Antibody Fv variants against a HEPN domain-containing protein from Spirochaetia

Target sequence: MGEEQAKIHALNKIVSIIDEKASIYKNERKSMPNARAIAEKKLILDLIDDGMKLAKTILPKPVDLIKDLETLNKQFMNL

Starting Fv, with heavy (H:) and light (L:) chains each numbered sequentially: VH: QVQLQESGPGLVKPSQTLSLTCSFSGFSLSDSDYGFGWIRQPSGKGLEWLAYISWEGNAVYNPSLKSRLTISKDTSKNQVSLKITSVTAADTAVYFCARYYLQGLGYWGQGTLVTVSS VL: DIQMTQSTSSLSASVGDRVTITCRASSSILKSLAWYQQKPGKAVKLLIYYTSKLQSGVPSRFSGSGSGTDYTLTISSLQQEDFATYFCQQLLGTPKTFGQGTKLEIK

Modelled complex:
């Protein structure tokens, strides 16, 4: 019981952090030094990957949530 | 045309095991990747989610009933089943099976009434 | 458990009205929410999944929106066949809990 609830809580935290960091990156990328922009992009992509991995362990599988994370991943890979 | 049909005993005595079966038409368990769930509704009350089984056979249960519930599937019979042990009057309800598709219960059976009574 | 609350148990409306039914989760459900229609003597019908995606065969007058903990179902122009009980369900946590239902009645 506590393990399932902890997993959902962790997923909610990861998504919240992604949303915050993605907003900051989109607004400030052009004014960042290149090294910082590369590092922030990698961090955001790593968080998205962690979120997808965690979401894939939920039953029934939340396919639309996973698809949204995949879409966000593709968006950031192109930035 | 996808159809689901619940089958159950109608009447069960307290302390016995309630057994329910969901039969399908319009698709095959052997040729599909669908998950299934069981839901119940006591008379005049809301819906209570009971259990889920994935196409791989992984089960998830409502924690409030988890020790009493068993969900299973039989691919050769094209059926999903639910057992509830040690029933009481509180288990009196209409029982529905439903097929998951994406993030919703896309197809529901009509429901079968089960009454727990001496 | 993630509690789903439909604050209105019964709602009266007339044909042609715009109707909004609300559902609140006790914690964020990441848009993992479905809406169902239940009528006596009929199978429960999925209307909306993943907050806003319309199930095949459902009229376009039905729409859904929301995020985080607050979600809505909207019927843009109520039809006679829309008088029913409506349930939300979250599908993120376990158990996959339903709201208590909102009965939409003819005025």
């Amino acid at each position: 019981m506590g393990e399932e609830q902890a997993k959902i809580h962790a997923l909610n935290k990861i998504v919240s952090i992604i949303d915050e960091k993605a907003s900051i990156y989109k607004n400030e990328r052009k004014s960042m030094p290149n090294a910082r922009a590369i590092a922030e992009k990698k961090l955001i992509l790593d968080l998205i990957d962690d979120g997808m991995k965690l979401a894939k362990t939920i039953l029934p599988k939340p396919v639309d949530l996973i698809k949204d994370l995949e879409t966000l991943n593709k968006q950031f890979m192109n930035l | 045309q996808v159809q689901l049909q619940e089958s159950g005993p109608g009447l069960v005595k307290p302390s016995q095991t309630l057994s329910l079966t969901c039969s399908f038409s319009g698709f095959s368990l052997s040729d599909s990747d669908y998950g299934f769930g069981w839901i119940r509704q006591p008379s005049g009350k809301g819906l209570e989610w009971l259990a889920y089984i994935s196409w791989e056979g992984n089960a998830v249960y409502n924690p409030s009933l988890k020790s009493r519930l068993t969900i299973s599937k039989d691919t050769s019979k094209n059926q999903v089943s639910l057992k509830i042990t040690s029933v009481t009057a509180a288990d009196t309800a209409v029982y529905f099976c439903a097929r998951y598709y994406l993030q919703g219960l896309g197809y529901w059976g009509q429901g079968t009434l089960v009454t727990v009574s001496s | 458990d993630i509690q789903m609350t439909q604050s209105t148990s019964s709602l009266s409306a007339s044909v042609g009205d715009r109707v909004t039914i609300t559902c609140r989760a006790s914690s964020s459900i990441l848009k993992s929410l479905a809406w169902y229609q239940q009528k006596p003597g009929k199978a429960v019908k999925l209307l909306i999944y993943y907050t806003s995606k319309l199930q095949s065969g459902v009229p376009s007058r039905f729409s859904g929106s929301g995020s985080g903990t607050d979600y809505t179902l909207t019927i843009s122009s109520l039809q006679q066949e829309d008088f029913a009980t409506y349930f939300c369900q979250q599908l993120l946590g376990t158990p996959k809990t339903f709201g208590q239902g909102t009965k939409l009645e003819i005025k």

All structures and outcomes here come from model predictions, and none from experiment.

Design 1 makes the replacement L:K96F in CDR-L3 and is predicted to diminish binding sharply. In the parent, here the starting Fv, the lysine lies against target P60 and hydrogen-bonds to the backbone of target L59. Phenylalanine cannot make that bond, which may matter in this background, but the variant has no reliable docking to inspect.

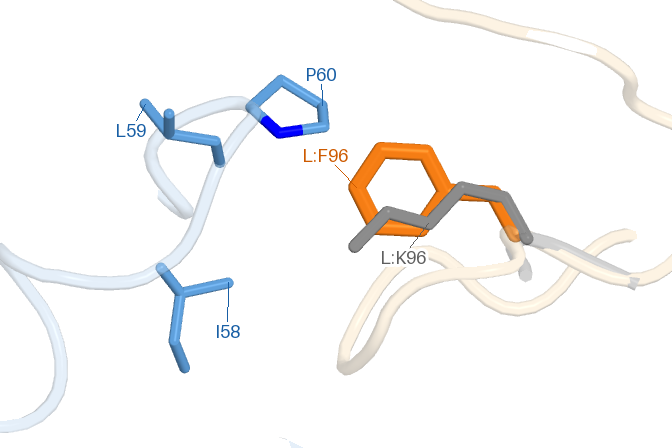
L:K96F laid onto the parent's pose, with the old side chain gray, the new one orange and target I58, L59 and P60 blue. In every panel, a dashed line is a polar contact in that particular model; the text counts only contacts that most of the models share.

Design 2 combines L:L30F and L:S32G in CDR-L1 with L:T51A in CDR-L2, and it underperforms badly in silico. Of the three original residues, only L:L30 has steady contacts, with target L11, N12, V15 and L65. A ring may be too bulky for this mostly hydrophobic patch, though the uncertain pose and simultaneous replacements leave the cause open.

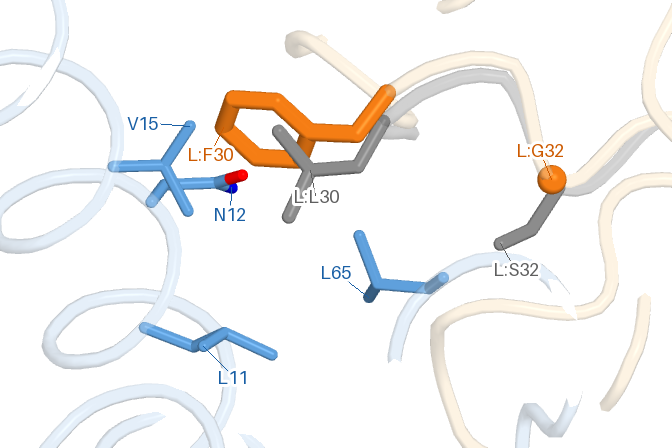
L:L30F and L:S32G laid onto the parent's pose, with target L11, N12, V15 and L65.

Design 3, L:Y50F in CDR-L2, is far inferior by the score. The tyrosine rests against target D64, L65 and D68 and hydrogen-bonds to D68. Removing just its hydroxyl leaves the complex without a dependable pose, suggesting that this bond helps anchor the light chain.

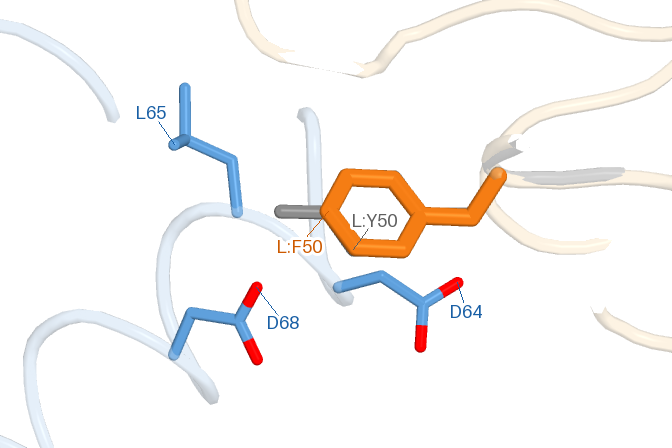
L:Y50F laid onto the parent's pose, with target D64, L65 and D68.

Design 4 joins L:Y50A in CDR-L2 with L:T94F and L:K96T in CDR-L3, and predicted binding drops steeply. Alanine lacks the ring and hydroxyl that meet target D68, while the other replacements alter residues touching target E4, L59 and P60. The new contacts cannot be read reliably, and any of the three could contribute.

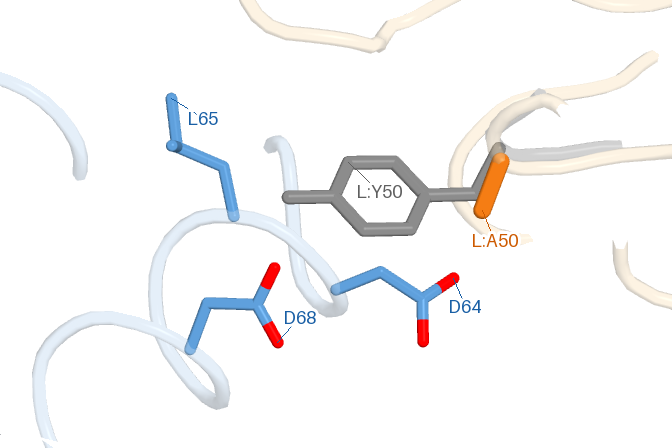
L:Y50A laid onto the parent's pose, with target D64, L65 and D68.

Design 5 carries L:T94H in CDR-L3 and falls far below the parent in silico. Threonine sits against target E4, whereas the histidine variant finds no settled placement. The larger ring may fit poorly, or the loop may depend on a beta-branched residue.

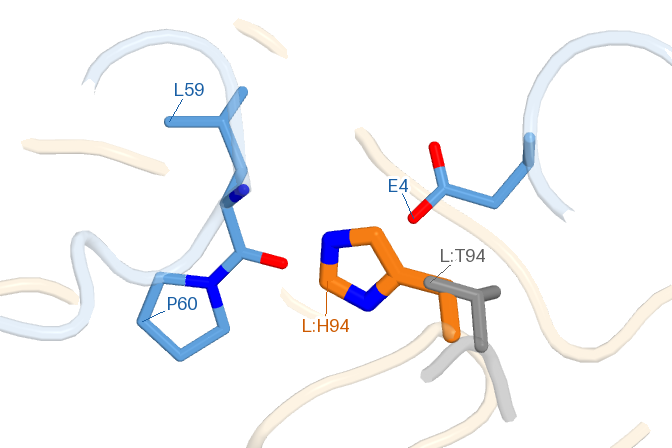
L:T94H laid onto the parent's pose, with target E4, L59 and P60.

Design 6, L:Y50V in CDR-L2, is predicted to diminish binding greatly. Valine has neither tyrosine's reach across target D64 and L65 nor a donor for target D68, and the docking becomes uncertain. Together with the phenylalanine result, this suggests that hydrophobicity alone is insufficient here.

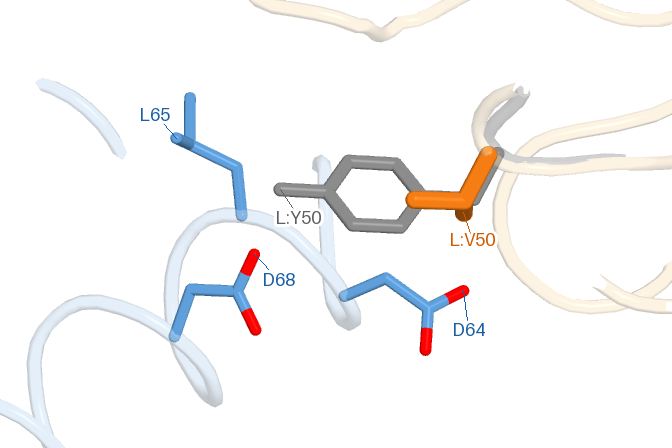
L:Y50V laid onto the parent's pose, with target D64, L65 and D68.

Design 7 introduces H:A59T in CDR-H2, outperforms the starting Fv in silico and becomes the parent. Neither alanine nor threonine touches the target consistently, so contacts do not explain the gain. An indirect effect is possible, since neighbouring H:V60 meets target L59.

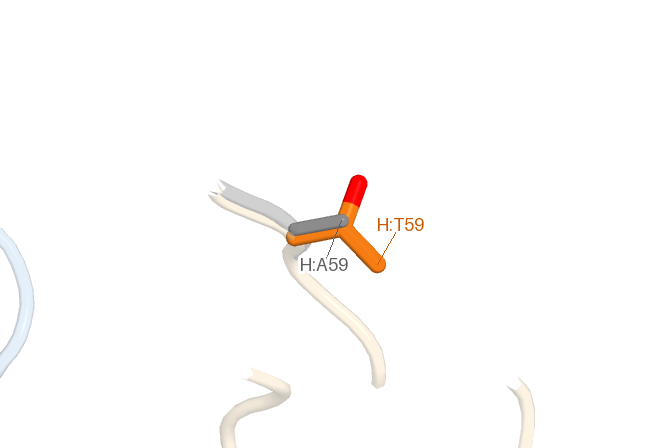
H:A59T, with no target residue close enough to be drawn.

Design 8 adds L:K96E in CDR-L3 and is much inferior to the new parent by the score. A carboxylate cannot donate lysine's hydrogen bond to the backbone of target L59, and it may be costly to bury beside target P60. With no trustworthy pose, this remains an inference.

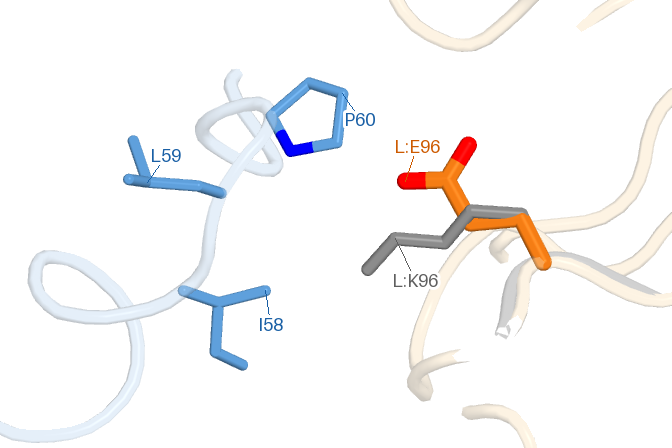
L:K96E laid onto the parent's pose, with target I58, L59 and P60.

With L:G93W in CDR-L3, design 9 underperforms by a wide margin in silico. Glycine only grazes target E4 and I8, and tryptophan gains no steady contact despite its size. The pose shifts and H:L102 loses target V63, suggesting that bulk here disturbs the fit across the interface.

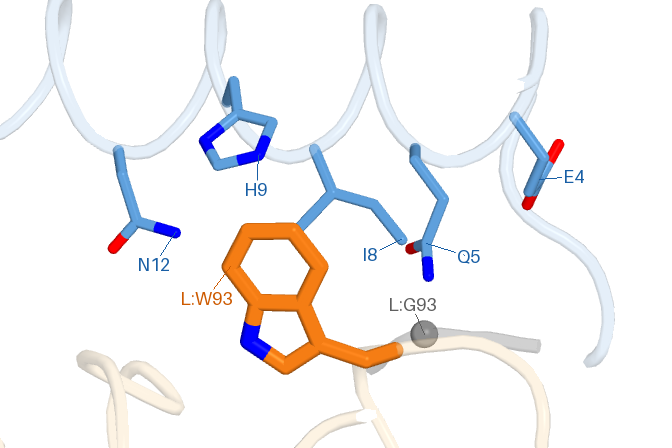
L:G93W with target E4, Q5, I8, H9 and N12.

Design 10 makes H:Y52G in CDR-H2, and computed binding is greatly diminished. The tyrosine covers target loop residues L59 and P60. Glycine offers these nonpolar residues no side chain and may also loosen the CDR, either of which could explain why no clear binding mode emerges.

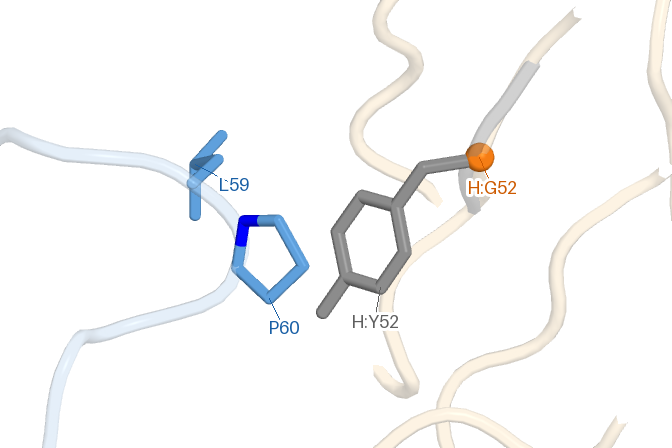
H:Y52G laid onto the parent's pose, with target L59 and P60.

Design 11 combines H:Q103W in CDR-H3 with L:L92I and L:T94V in CDR-L3. By the score it is far inferior. In the parent, H:Q103 touches target P62 and D64 and hydrogen-bonds to the backbone of D64 and L65, while L:L92 and L:T94 meet target I8 and E4, respectively. Losing the glutamine amide is a plausible cause, but the new pose is unreliable and no replacement is isolated.

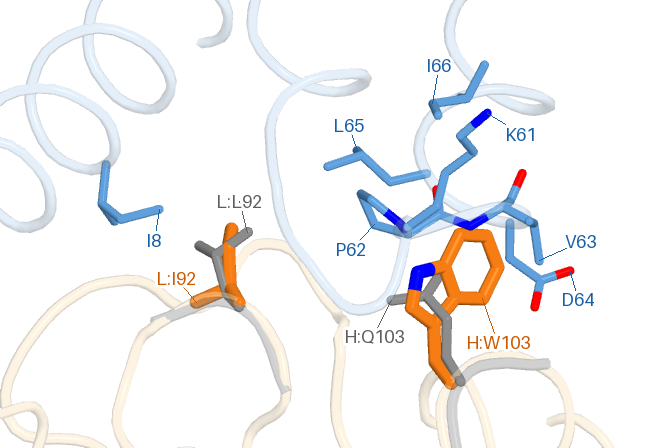
H:Q103W and L:L92I laid onto the parent's pose, with target I8 and K61 through I66.

Design 12, H:L102N in CDR-H3, is predicted to boost binding and is carried forward along with H:A59T. Leucine rests against target V63, whereas asparagine only brushes V63 and D64. The lighter contact does not explain the gain, although a polar amide may suit the surroundings of the target's aspartate better.

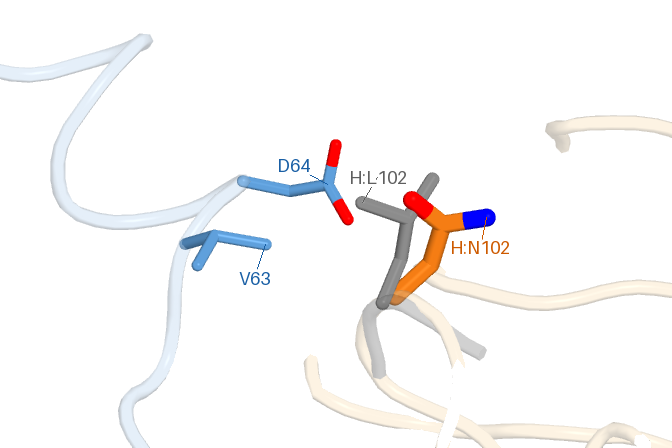
H:L102N with target V63 and D64.

Design 13 carries H:N58D in CDR-H2 and is about level with the parent by the score, so asparagine stays. Both residues lie against target L59. Their similar shapes probably preserve a contact that depends little on charge.

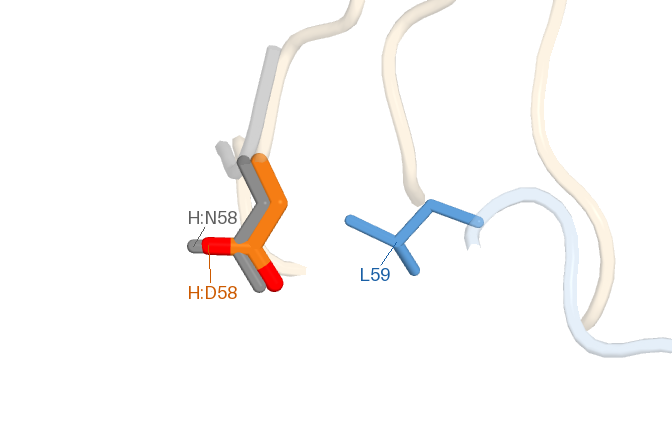
H:N58D with target L59.

In design 14, L:S28R in CDR-L1 leaves predicted binding essentially unchanged and is not kept. The residue's backbone hydrogen bond to target N12 survives, and arginine adds a bond to the backbone of N12. The cost of ordering a long, flexible side chain may cancel that addition.

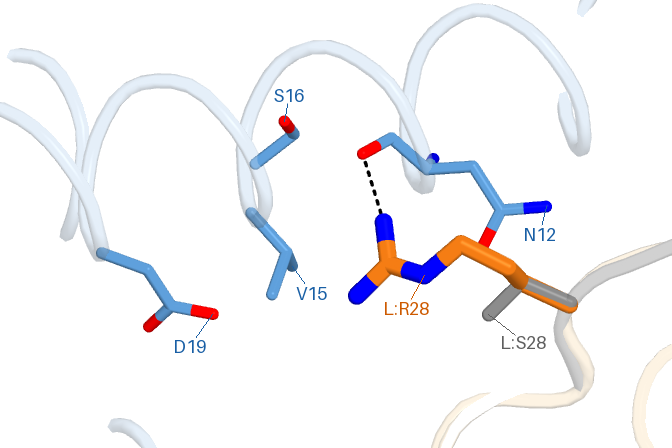
L:S28R with target N12, V15, S16 and D19.

Design 15 brings together L:L30I in CDR-L1, L:Y49H in the framework and L:K96F in CDR-L3. It is superior by the score, and all three pass into the parent. Isoleucine keeps leucine's contacts with target L11, N12, V15 and L65. Histidine hydrogen-bonds to target D64, where tyrosine simply rested against it. Phenylalanine retains the contact with target P60 but gives up the bond to the L59 backbone.

Elsewhere, H:N102 settles against target D64 and gains a hydrogen bond to target K67, while H:Y100 loses target P60 and L:K53 loses its salt bridge to target D64. The rearranged polar contacts may supply the benefit, but no single replacement can be credited. L:K96F was very costly alone in design 1, so its effect appears to depend on the surrounding sequence.

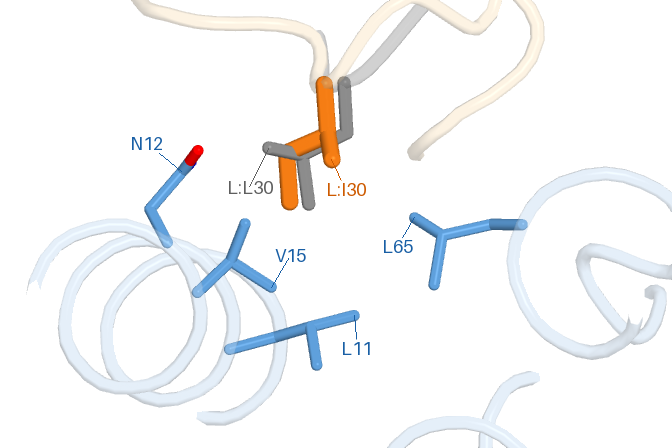
L:L30I with target L11, N12, V15 and L65.

Design 16, H:Q103N in CDR-H3, underperforms heavily in silico. Asparagine still touches target P62 and D64, but it bonds to the backbone of V63 in place of those of D64 and L65. Neighbouring H:N102 also loses its contacts with target V63, D64 and K67. Glutamine's extra methylene seems to place the amide where it can hold this part of the loop in register.

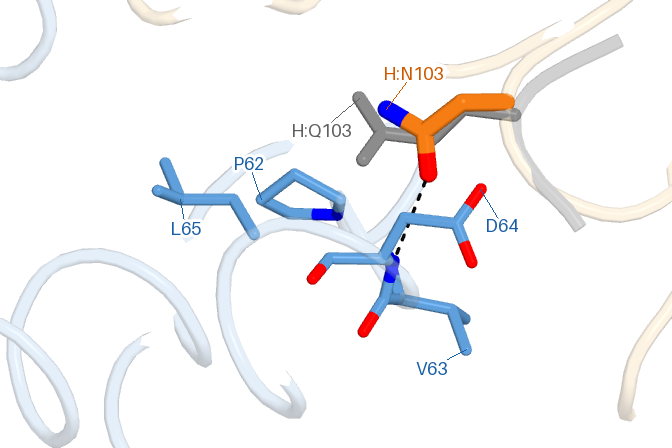
H:Q103N with target P62, V63, D64 and L65.

Design 17 makes L:I30R in CDR-L1 and is predicted to diminish binding severely. Arginine keeps target V15 and L65 and forms salt bridges with target D19 and D68, but it abandons L11 and N12. H:Y100 and L:K53 recover their earlier contacts and L:S27 bonds to target N12, while H:N102 loses target V63, D64 and K67. The new charge pairs apparently cannot repay poorer hydrophobic packing and a disturbed CDR-H3.

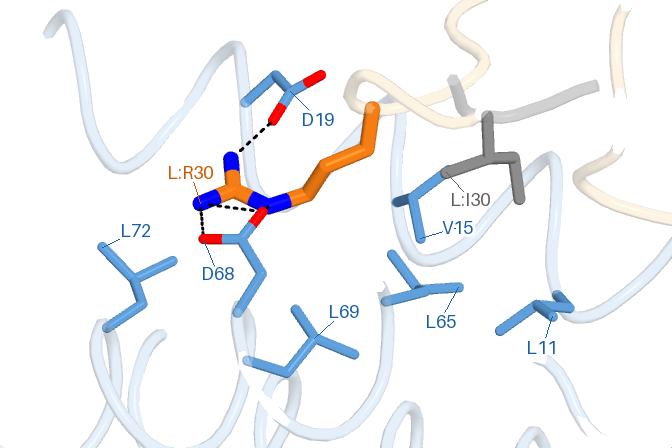
L:I30R with target L11, V15, D19, L65, D68, L69 and L72.

Design 18 combines H:D33S in CDR-H1, L:K31F in CDR-L1 and L:F96Y in CDR-L3, and it is far inferior by the score. The replacements shorten a side chain touching target V63, remove the charge that pairs with target D68 and add a hydroxyl to the ring beside target P60. Each could be unfavourable, and the poorly defined complex does not distinguish among them.

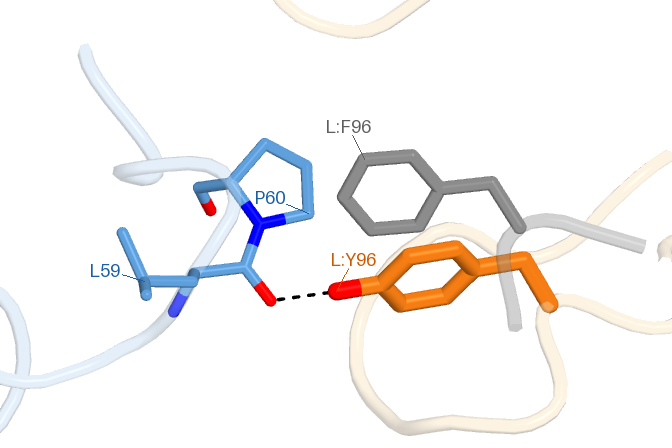
L:F96Y laid onto the parent's pose, with target L59 and P60.

The best overall is design 15, which carries H:A59T, H:L102N, L:L30I, L:Y49H and L:K96F. It far outperforms the starting Fv in silico, and its interface is predicted with confidence.

Final sequence: VH: QVQLQESGPGLVKPSQTLSLTCSFSGFSLSDSDYGFGWIRQPSGKGLEWLAYISWEGNTVYNPSLKSRLTISKDTSKNQVSLKITSVTAADTAVYFCARYYNQGLGYWGQGTLVTVSS VL: DIQMTQSTSSLSASVGDRVTITCRASSSIIKSLAWYQQKPGKAVKLLIHYTSKLQSGVPSRFSGSGSGTDYTLTISSLQQEDFATYFCQQLLGTPFTFGQGTKLEIK

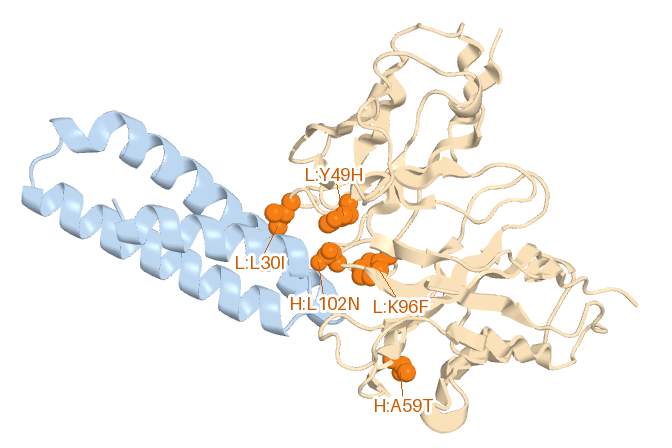
The whole final complex, with the target pale blue, the binder pale orange and side chains that differ from the start as orange spheres.

The predictions favour a binder that covers the target's hydrophobic patches with well-fitted side chains. A branched aliphatic residue, as in L:I30, suits target L11, V15 and L65, while L:L92 covers target I8. At the target's L59 and P60 loop, the aromatic H:Y52 works alongside H:N58, where aspartate does about as well, and H:V60. L:F96 also covers target P60, but it is supported only in combination with the other retained replacements.

Along target P62 to D68, the predictions favour precisely placed polar groups. These are the full-length amide of H:Q103 for the target backbone, the hydroxyl of L:Y50 for target D68, and the small polar H:N102 near target D64 and K67. L:H49 bonds to target D64, L:K31 pairs with target D68 and L:S28 bonds to target N12, though the value of these individual bonds is not isolated. H:T59 is preferred to alanine despite having no steady contact.

The predictions disfavour losing the hydroxyl of L:Y50 or the ring of H:Y52, shortening H:Q103, placing large rings at L:G93 or L:T94, and introducing arginine at L:30 or glutamate at L:96. An added hydrogen bond or salt bridge does not by itself improve predicted binding, especially when existing contacts are displaced.